Q: The target is an RNase NYN domain-containing protein from the FCB group. The site mixes nonpolar and aromatic side chains with exposed backbone and charges of both signs. How can a helical minibinder cover the greasy part while satisfying the polar groups around it?

Target: MPDTTPLPSARSIDAQIQAEAHPERVMGEKPAVVDGSNVAHFGETGASVENIGLVCDKLIEQGWDPIVISDAALRHQIDNGSAYERMVREGTIVQAPAGTDADYFILSYARRLHAHIVSNDRFRDREQAFPEARDRIIRYMIVDGEVVLEQRAKQRRD

Starting binder: MSKKAKEFYETILKYPDIIDNPKILKALEKFAKSPNIDKEDYQEFFLDFLDAIKEERKKRRKQ

In silico complex, binder last:
């Protein structure tokens, strides 16, 4: 094939791509509240800090701003305590105080933010207090280190 | 200070970058003065704490 590569400046092409990426996909954050204990326990081998990292990385890649809420018990169950504590200090994981109800905080904060919730739990025991939750839950799978997020039936087109 | 307030202080100390947040400081003062913290107070505090963490993360990304 002959050289048909146009010689527009690379700067012009980059500027056009940047402009086309802007208008309809506003750079605003899409908040997502992540159920840290549910994600950590995905699979069959106990609680994994890597699961939390993988889910958060996928959410960020797709334009979400994840905030992970875990119960305090997770710190005793997790496979890599030092990595867990580092993620807590960084604000990647927000640990609920001992003796408090992490599921309530997940649901209440999602309500405050009008955010989606990342969890495979249906929160059926909370359905009367949080009837909106069923429409805000994003389920997920982790397969060979790859995260797949459930697609919503009516995606927002903001 | 109540046992619940001590648990909240321990939680906050894990996040040194939010210590100057006015909402967090006001809530800590309320907890320190209260002999008992009811459920709605600690629930509202933790939601405000989550907001503080989120805002601090946002500031770091802009800088």
């Amino acid at each position: 094939m002959p050289d048909t590569t146009p010689l527009p400046s690379a700067r012009s092409i980059d500027a056009q791509i940047q402009a086309e990426a802007h208008p309809e996909r506003v750079m605003g954050e899409k908040p997502a509240v992540v159920d840290g204990s549910n994600v950590a326990h995905f699979g069959e081998t106990g609680a994994s800090v890597e699961n939390i990292g993988l889910v958060c990385d996928k959410l960020i890649e797709q334009g979400w701003d994840p905030i992970v809420i875990s119960d305090a018990a997770l710190r005793h169950q997790i496979d890599n305590g030092s990595a867990y504590e580092r993620m807590v200090r960084e604000g990647t994981i927000v640990q609920a105080p001992a003796g408090t109800d992490a599921d309530y905080f997940i649901l209440s904060y999602a309500r405050r933010l009008h955010a989606h919730i990342v969890s495979n739990d249906r929160f059926r025991d909370r359905e009367q207090a949080f009837p909106e939750a069923r429409d805000r839950i994003i389920r997920y799978m982790i397969v060979d280190g790859e995260v797949v997020l459930e697609q919503r039936a009516k995606q927002r087109r903001d | 200070m109540s046992k619940k307030a001590k648990e909240f202080y321990e939680t906050i100390l894990k996040y040194p970058d939010i210590i100057d947040n006015p909402k967090i400081l006001k809530a800590l003062e309320k907890f320190a003065k209260s002999p008992n913290i009811d459920k709605e107070d600690y629930q509202e505090f933790f939601l405000d704490f989550l907001d503080a963490i989120k805002e601090e993360r946002k500031k770091r990304r802009k800088q």

A: It starts with helices 1 and 3 against the site. All structures and binding outcomes here are computed, not measured. Substitutions are always in the binder, which has 63 residues, so higher numbers belong to the target.

Q: Good or bad for binding: F8Y+Y42E+F46Y?

A: Bad, by a large predicted margin, with no reliable pose. Originally, F8 touches target P97, Y42 meets T100 and F105, and F46 covers V94, A96, P97 and F105. Adding a charge and a hydroxyl to this mostly nonpolar patch may be costly, but the substitutions cannot be separated.

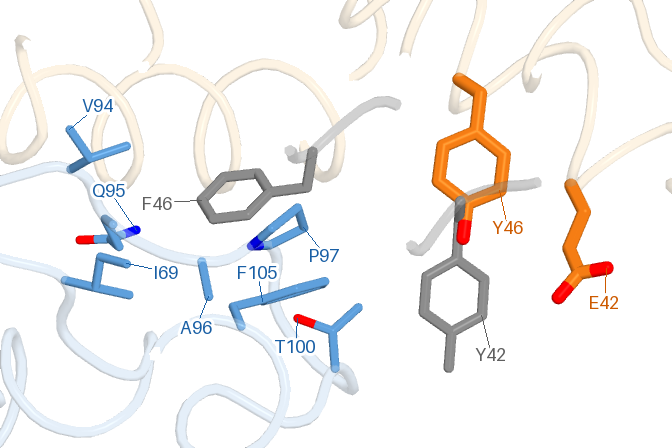
F46Y and Y42E laid onto the earlier pose near V94, P97, T100 and F105, with old side chains gray, new ones orange and target residues blue. In every panel, a dashed line is a polar contact in that particular model; the description keeps to bonds found in a majority of the models.

Q: Should F8Y+L47R+R61Y go into affinity maturation?

A: No; it seems to undermine binding severely, and the model cannot place it confidently. L47 lies against target S108, Y109 and R112, so arginine there could meet a like charge. R61Y also removes the partner in a salt bridge to D65.

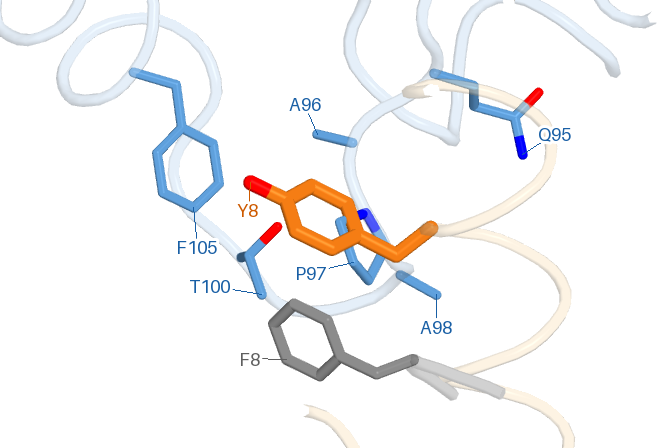
F8Y laid onto the earlier pose near target P97, A98 and T100.

Q: Is E7N+F8Y+A27K worth pursuing?

A: Yes, it is predicted to bind far better and becomes the incumbent. E7 only grazes the target, whereas N7 packs against A98 and hydrogen-bonds to its backbone. Y8 keeps P97 and adds T100, which Y42 gives up. K27, in helix 2, makes no steady contact. A closer fit along this target loop may explain the gain, and F8Y alone seems unlikely to explain the earlier failures.

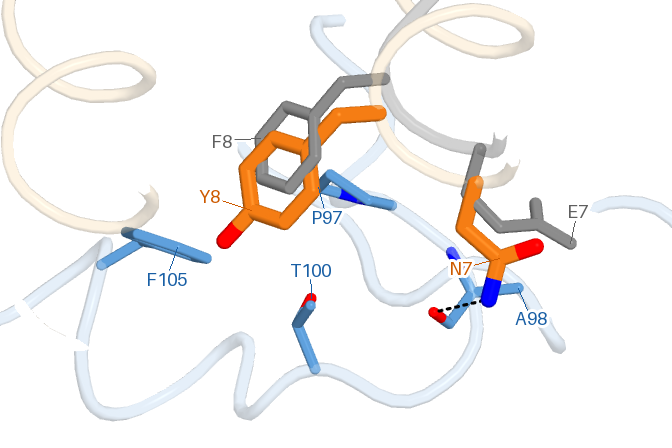
F8Y and E7N beside target P97, A98, T100 and F105.

Q: Good or bad: I18L+I37V?

A: Good, the prediction says, and both carry forward. Neither position, in helix 1 and a loop respectively, holds a target contact before or after. The only new feature is K14 approaching the like-charged R75, so the contacts do not explain the gain.

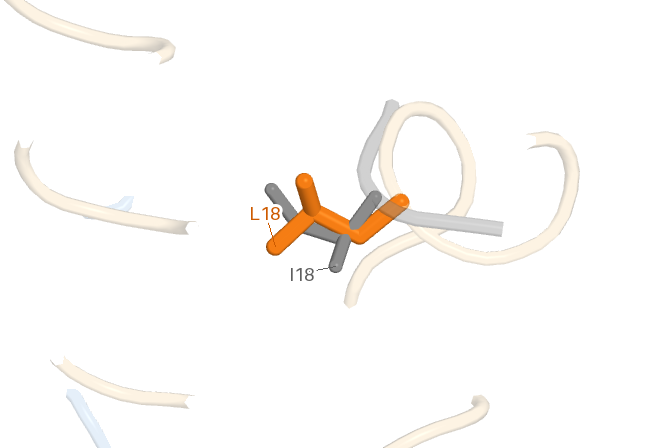
I18L, with no target residue close enough to draw.

Q: Should P16K+P22E+K62A go forward?

A: Yes; it seems to boost binding and is the new incumbent. None of the new side chains steadily touches the target. Elsewhere, L18 reaches E90, R57 bonds to the G91 backbone and K14 leaves R75, though K14 also loses Q95 and I53 loses G91. Replacing prolines may steady helices 1 and 2, but that is an inference.

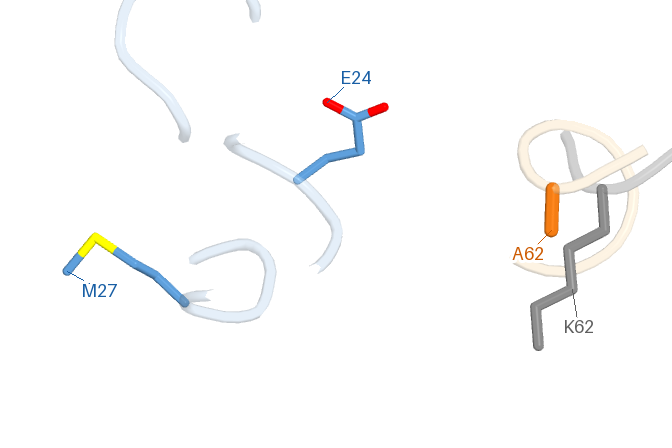
K62A near target E24 and M27.

Q: Is Y15K+F49E worth pursuing?

A: No, it is predicted to bind far worse, without a trustworthy pose. Y15 rests on target V88, G91 and V94 and hydrogen-bonds to the backbone of I93 and Q95. Lysine is unlikely to reproduce that combination. F49 only brushes V94, but a charge there could disturb the binder's own packing.

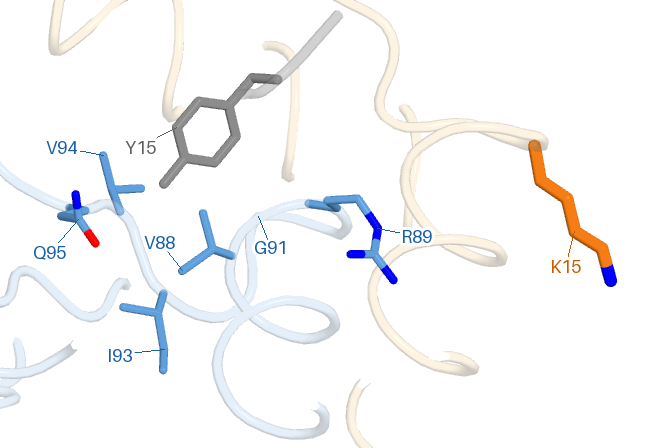
Y15K laid onto the earlier pose near target V88, I93, V94 and Q95.

Q: Good or bad: N7E+R57K?

A: Neither, as modelled, so the incumbent stays. E7 still touches A98 but loses the hydrogen bond. K57 keeps its G91 contacts but drops the P66 backbone, and I53 slips off V94. Those two hydrogen bonds look dispensable.

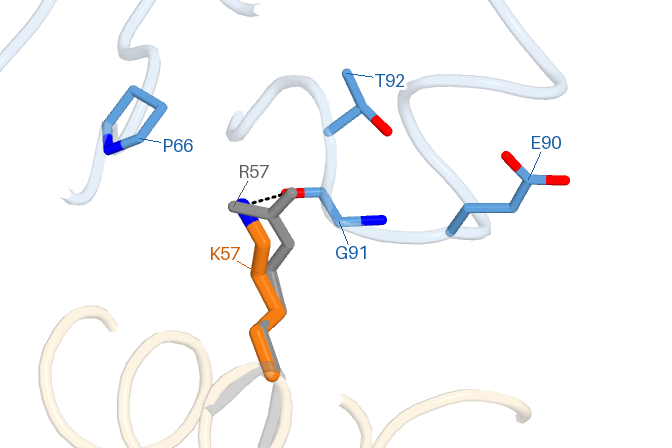
R57K beside target P66, E90, G91 and T92.

Q: Should K14Q+L25Y+K58R go into the next round?

A: Optional; predicted binding is about the same, and it is not kept. Q14 retains V88 but loses the salt bridge to E85, while R58 gains one to D65. Y25 stays off the interface. L18 leaves E90 and R57 loses its backbone bonds, so gains and losses may cancel.

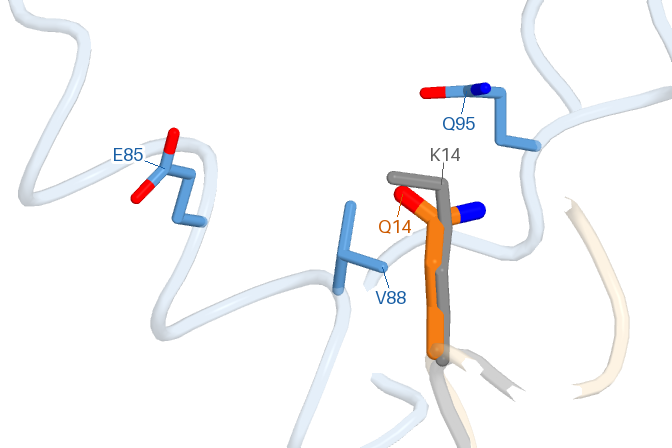
K14Q near target E85, V88 and Q95.

Q: Is Y15V+L50W worth pursuing?

A: No, modelled binding is far worse and the placement is uncertain. Valine has neither the reach nor the hydroxyl of Y15. L50 fits among target I69, V94 and Y109, where tryptophan may be too bulky. Either could be responsible.

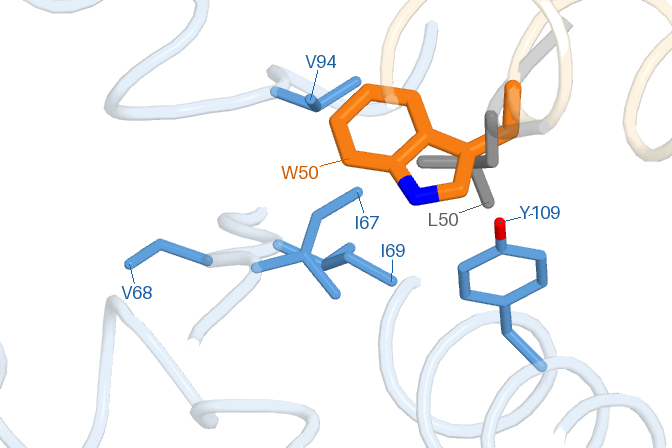
L50W laid onto the earlier pose near target I67, I69, V94 and Y109.

Q: Good or bad: Y8A+K14R+D51Y?

A: Very bad, by prediction, and no dependable complex emerges. Alanine removes the ring lying on P97 and T100. D51 hydrogen-bonds to Y109 and pairs with R112, and tyrosine cannot supply its charge. K14R keeps the charge facing E85, making it the least obvious suspect.

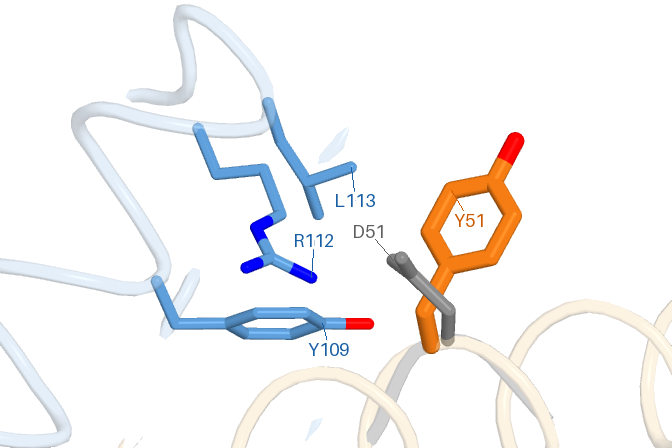
D51Y beside target Y109, R112 and L113.

Q: Should L50F+D51E go forward?

A: No; it seems to undermine binding. F50 adds contact with F105, as does L47, but F46 loses V94 and A96. E51 keeps a hydrogen bond to Y109 but loses the R112 salt bridge, and K54 loses D65. The larger side chains may shift helix 3 out of its fit.

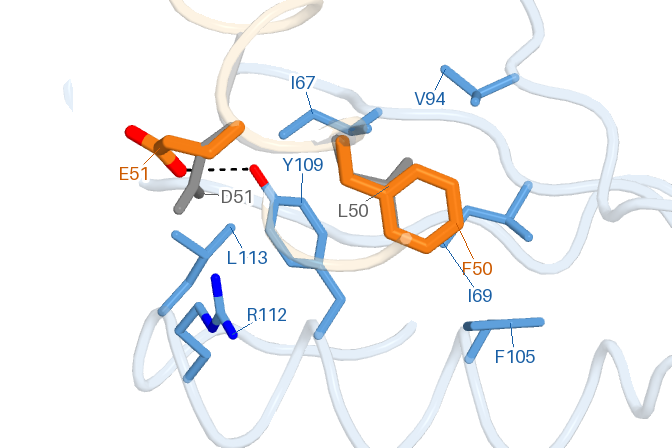
L50F and D51E among target I69, V94, F105, Y109 and R112.

Q: Is F46M+L47Y worth pursuing?

A: No, it is expected to bind worse. M46 holds P97 and F105 but lacks the ring's contacts with V94 and A96. Y47 gains a hydrogen bond to S108, yet the backbone bond to R112 goes, along with the E44 and D48 salt bridges to it. Y15 also leaves V94. One new bond apparently cannot repay these losses.

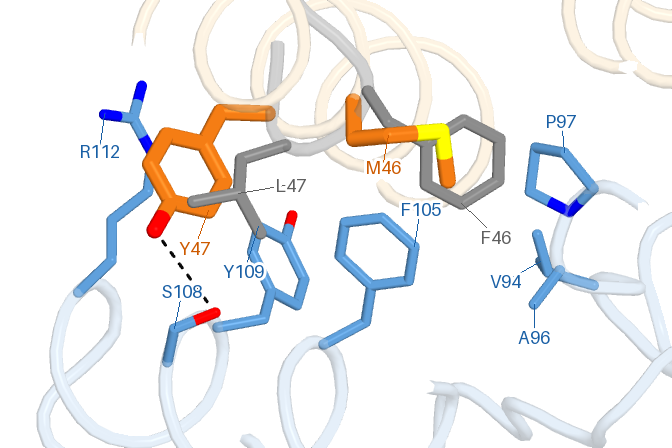
L47Y and F46M near target V94, P97, F105, S108 and R112.

Q: Good or bad: K14Q+L25Y+I53V?

A: Neither, by prediction, and the incumbent stands. Q14 trades the E85 salt bridge for a hydrogen bond to R75, Y25 again stays clear of the target, and V53 touches V94 as isoleucine does. R57 loses its bond to G91. With K14Q in two neutral variants, the E85 pairing appears optional.

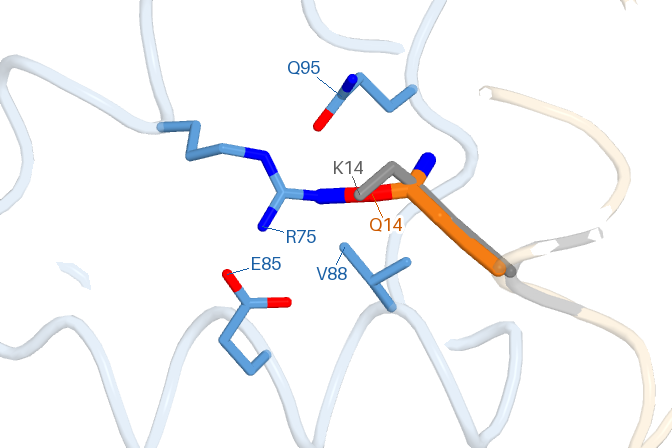
K14Q near target R75, E85, V88 and Q95.

Q: Should N7D+Y8W+I53L go into affinity maturation?

A: No; it seems to undermine binding badly. D7 loses the A98 hydrogen bond, W8 adds F105 to its contacts, and L53 keeps V94. Along helix 3, R57 leaves G91 and replaces K54 as a partner of D65. The contacts do not explain so large a drop, especially as the A98 bond is lost harmlessly in N7E+R57K.

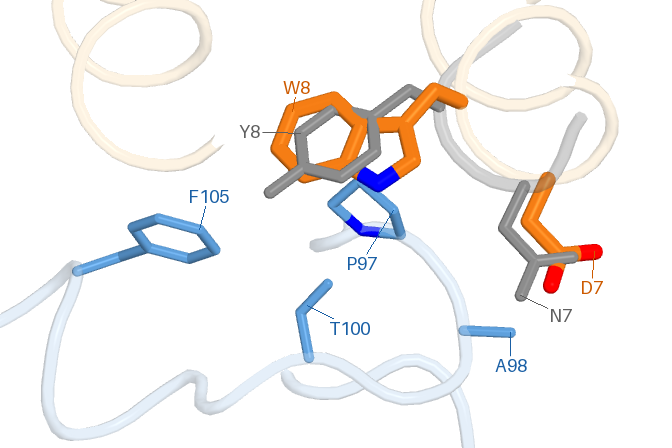
Y8W and N7D beside target P97, A98, T100 and F105.

Q: Is T11S+F46S worth pursuing?

A: No, computed binding is far worse, with no convincing pose. T11 and F46 both lie against target P97. The serines remove a methyl group and a whole ring, probably leaving the nonpolar patch from V94 to F105 poorly covered.

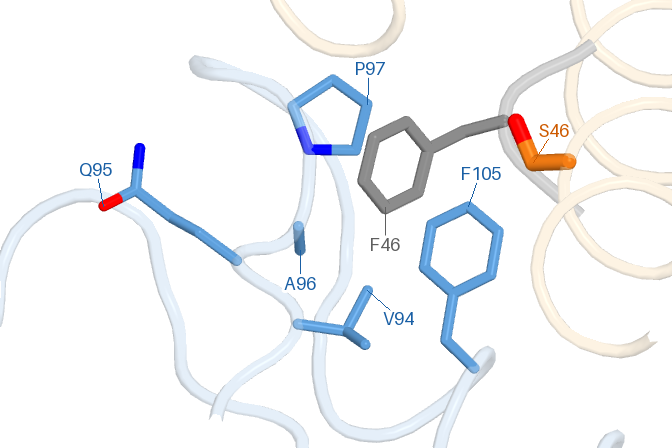
F46S beside target V94, A96, P97 and F105.

Q: Good or bad: L50R+K54S?

A: Bad, with a large predicted loss and no settled binding mode. Arginine would bring a charge among I69, V94 and Y109, where leucine sits. Serine cannot replace the salt bridge from K54 to D65 or its packing against L113.

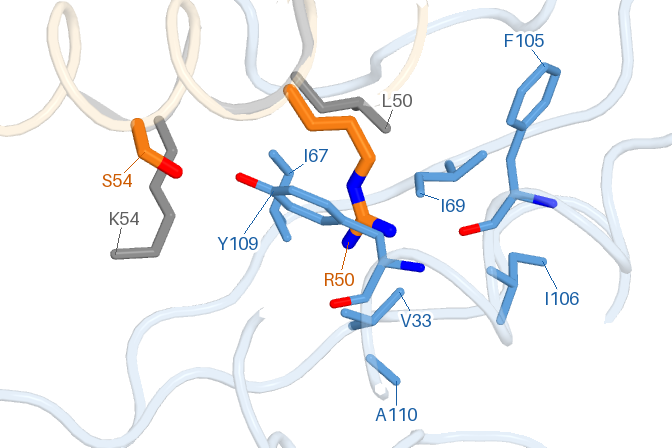
L50R and K54S laid onto the earlier pose near target I67, I69, F105 and Y109.

Q: Which design is best overall?

A: The incumbent, carrying E7N+F8Y+P16K+I18L+P22E+A27K+I37V+K62A. It is predicted to bind far better than the start, with a confidently modelled interface.

Final binder: MSKKAKNYYETILKYKDLIDNEKILKKLEKFAKSPNVDKEDYQEFFLDFLDAIKEERKKRRAQ

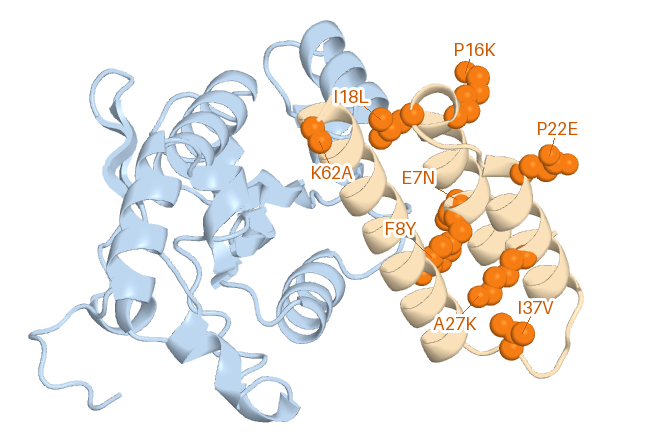
The final complex, with the target pale blue, the binder pale orange and side chains that differ from the start as orange spheres.

Q: What does this target want from a binder?

A: The predictions favor a closely fitted nonpolar centre: binder F46 over target V94, A96, P97 and F105, with leucines at 47 and 50 against Y109. On helix 1, they favor Y15, which combines packing with backbone hydrogen bonds, and Y8 and T11 against P97. At the edges, they favor acidic E44, D48 and the short D51 around target R112, and basic K54 and R61 toward D65.

Binder positions 7, 14, 53 and 57 appear to tolerate some change, and substitutions away from the interface can help. Since every variant changes several residues, individual roles remain inferences. The predictions argue against adding charge or bulk to the centre, shrinking F46 or replacing Y15, even when a variant gains a contact along the way.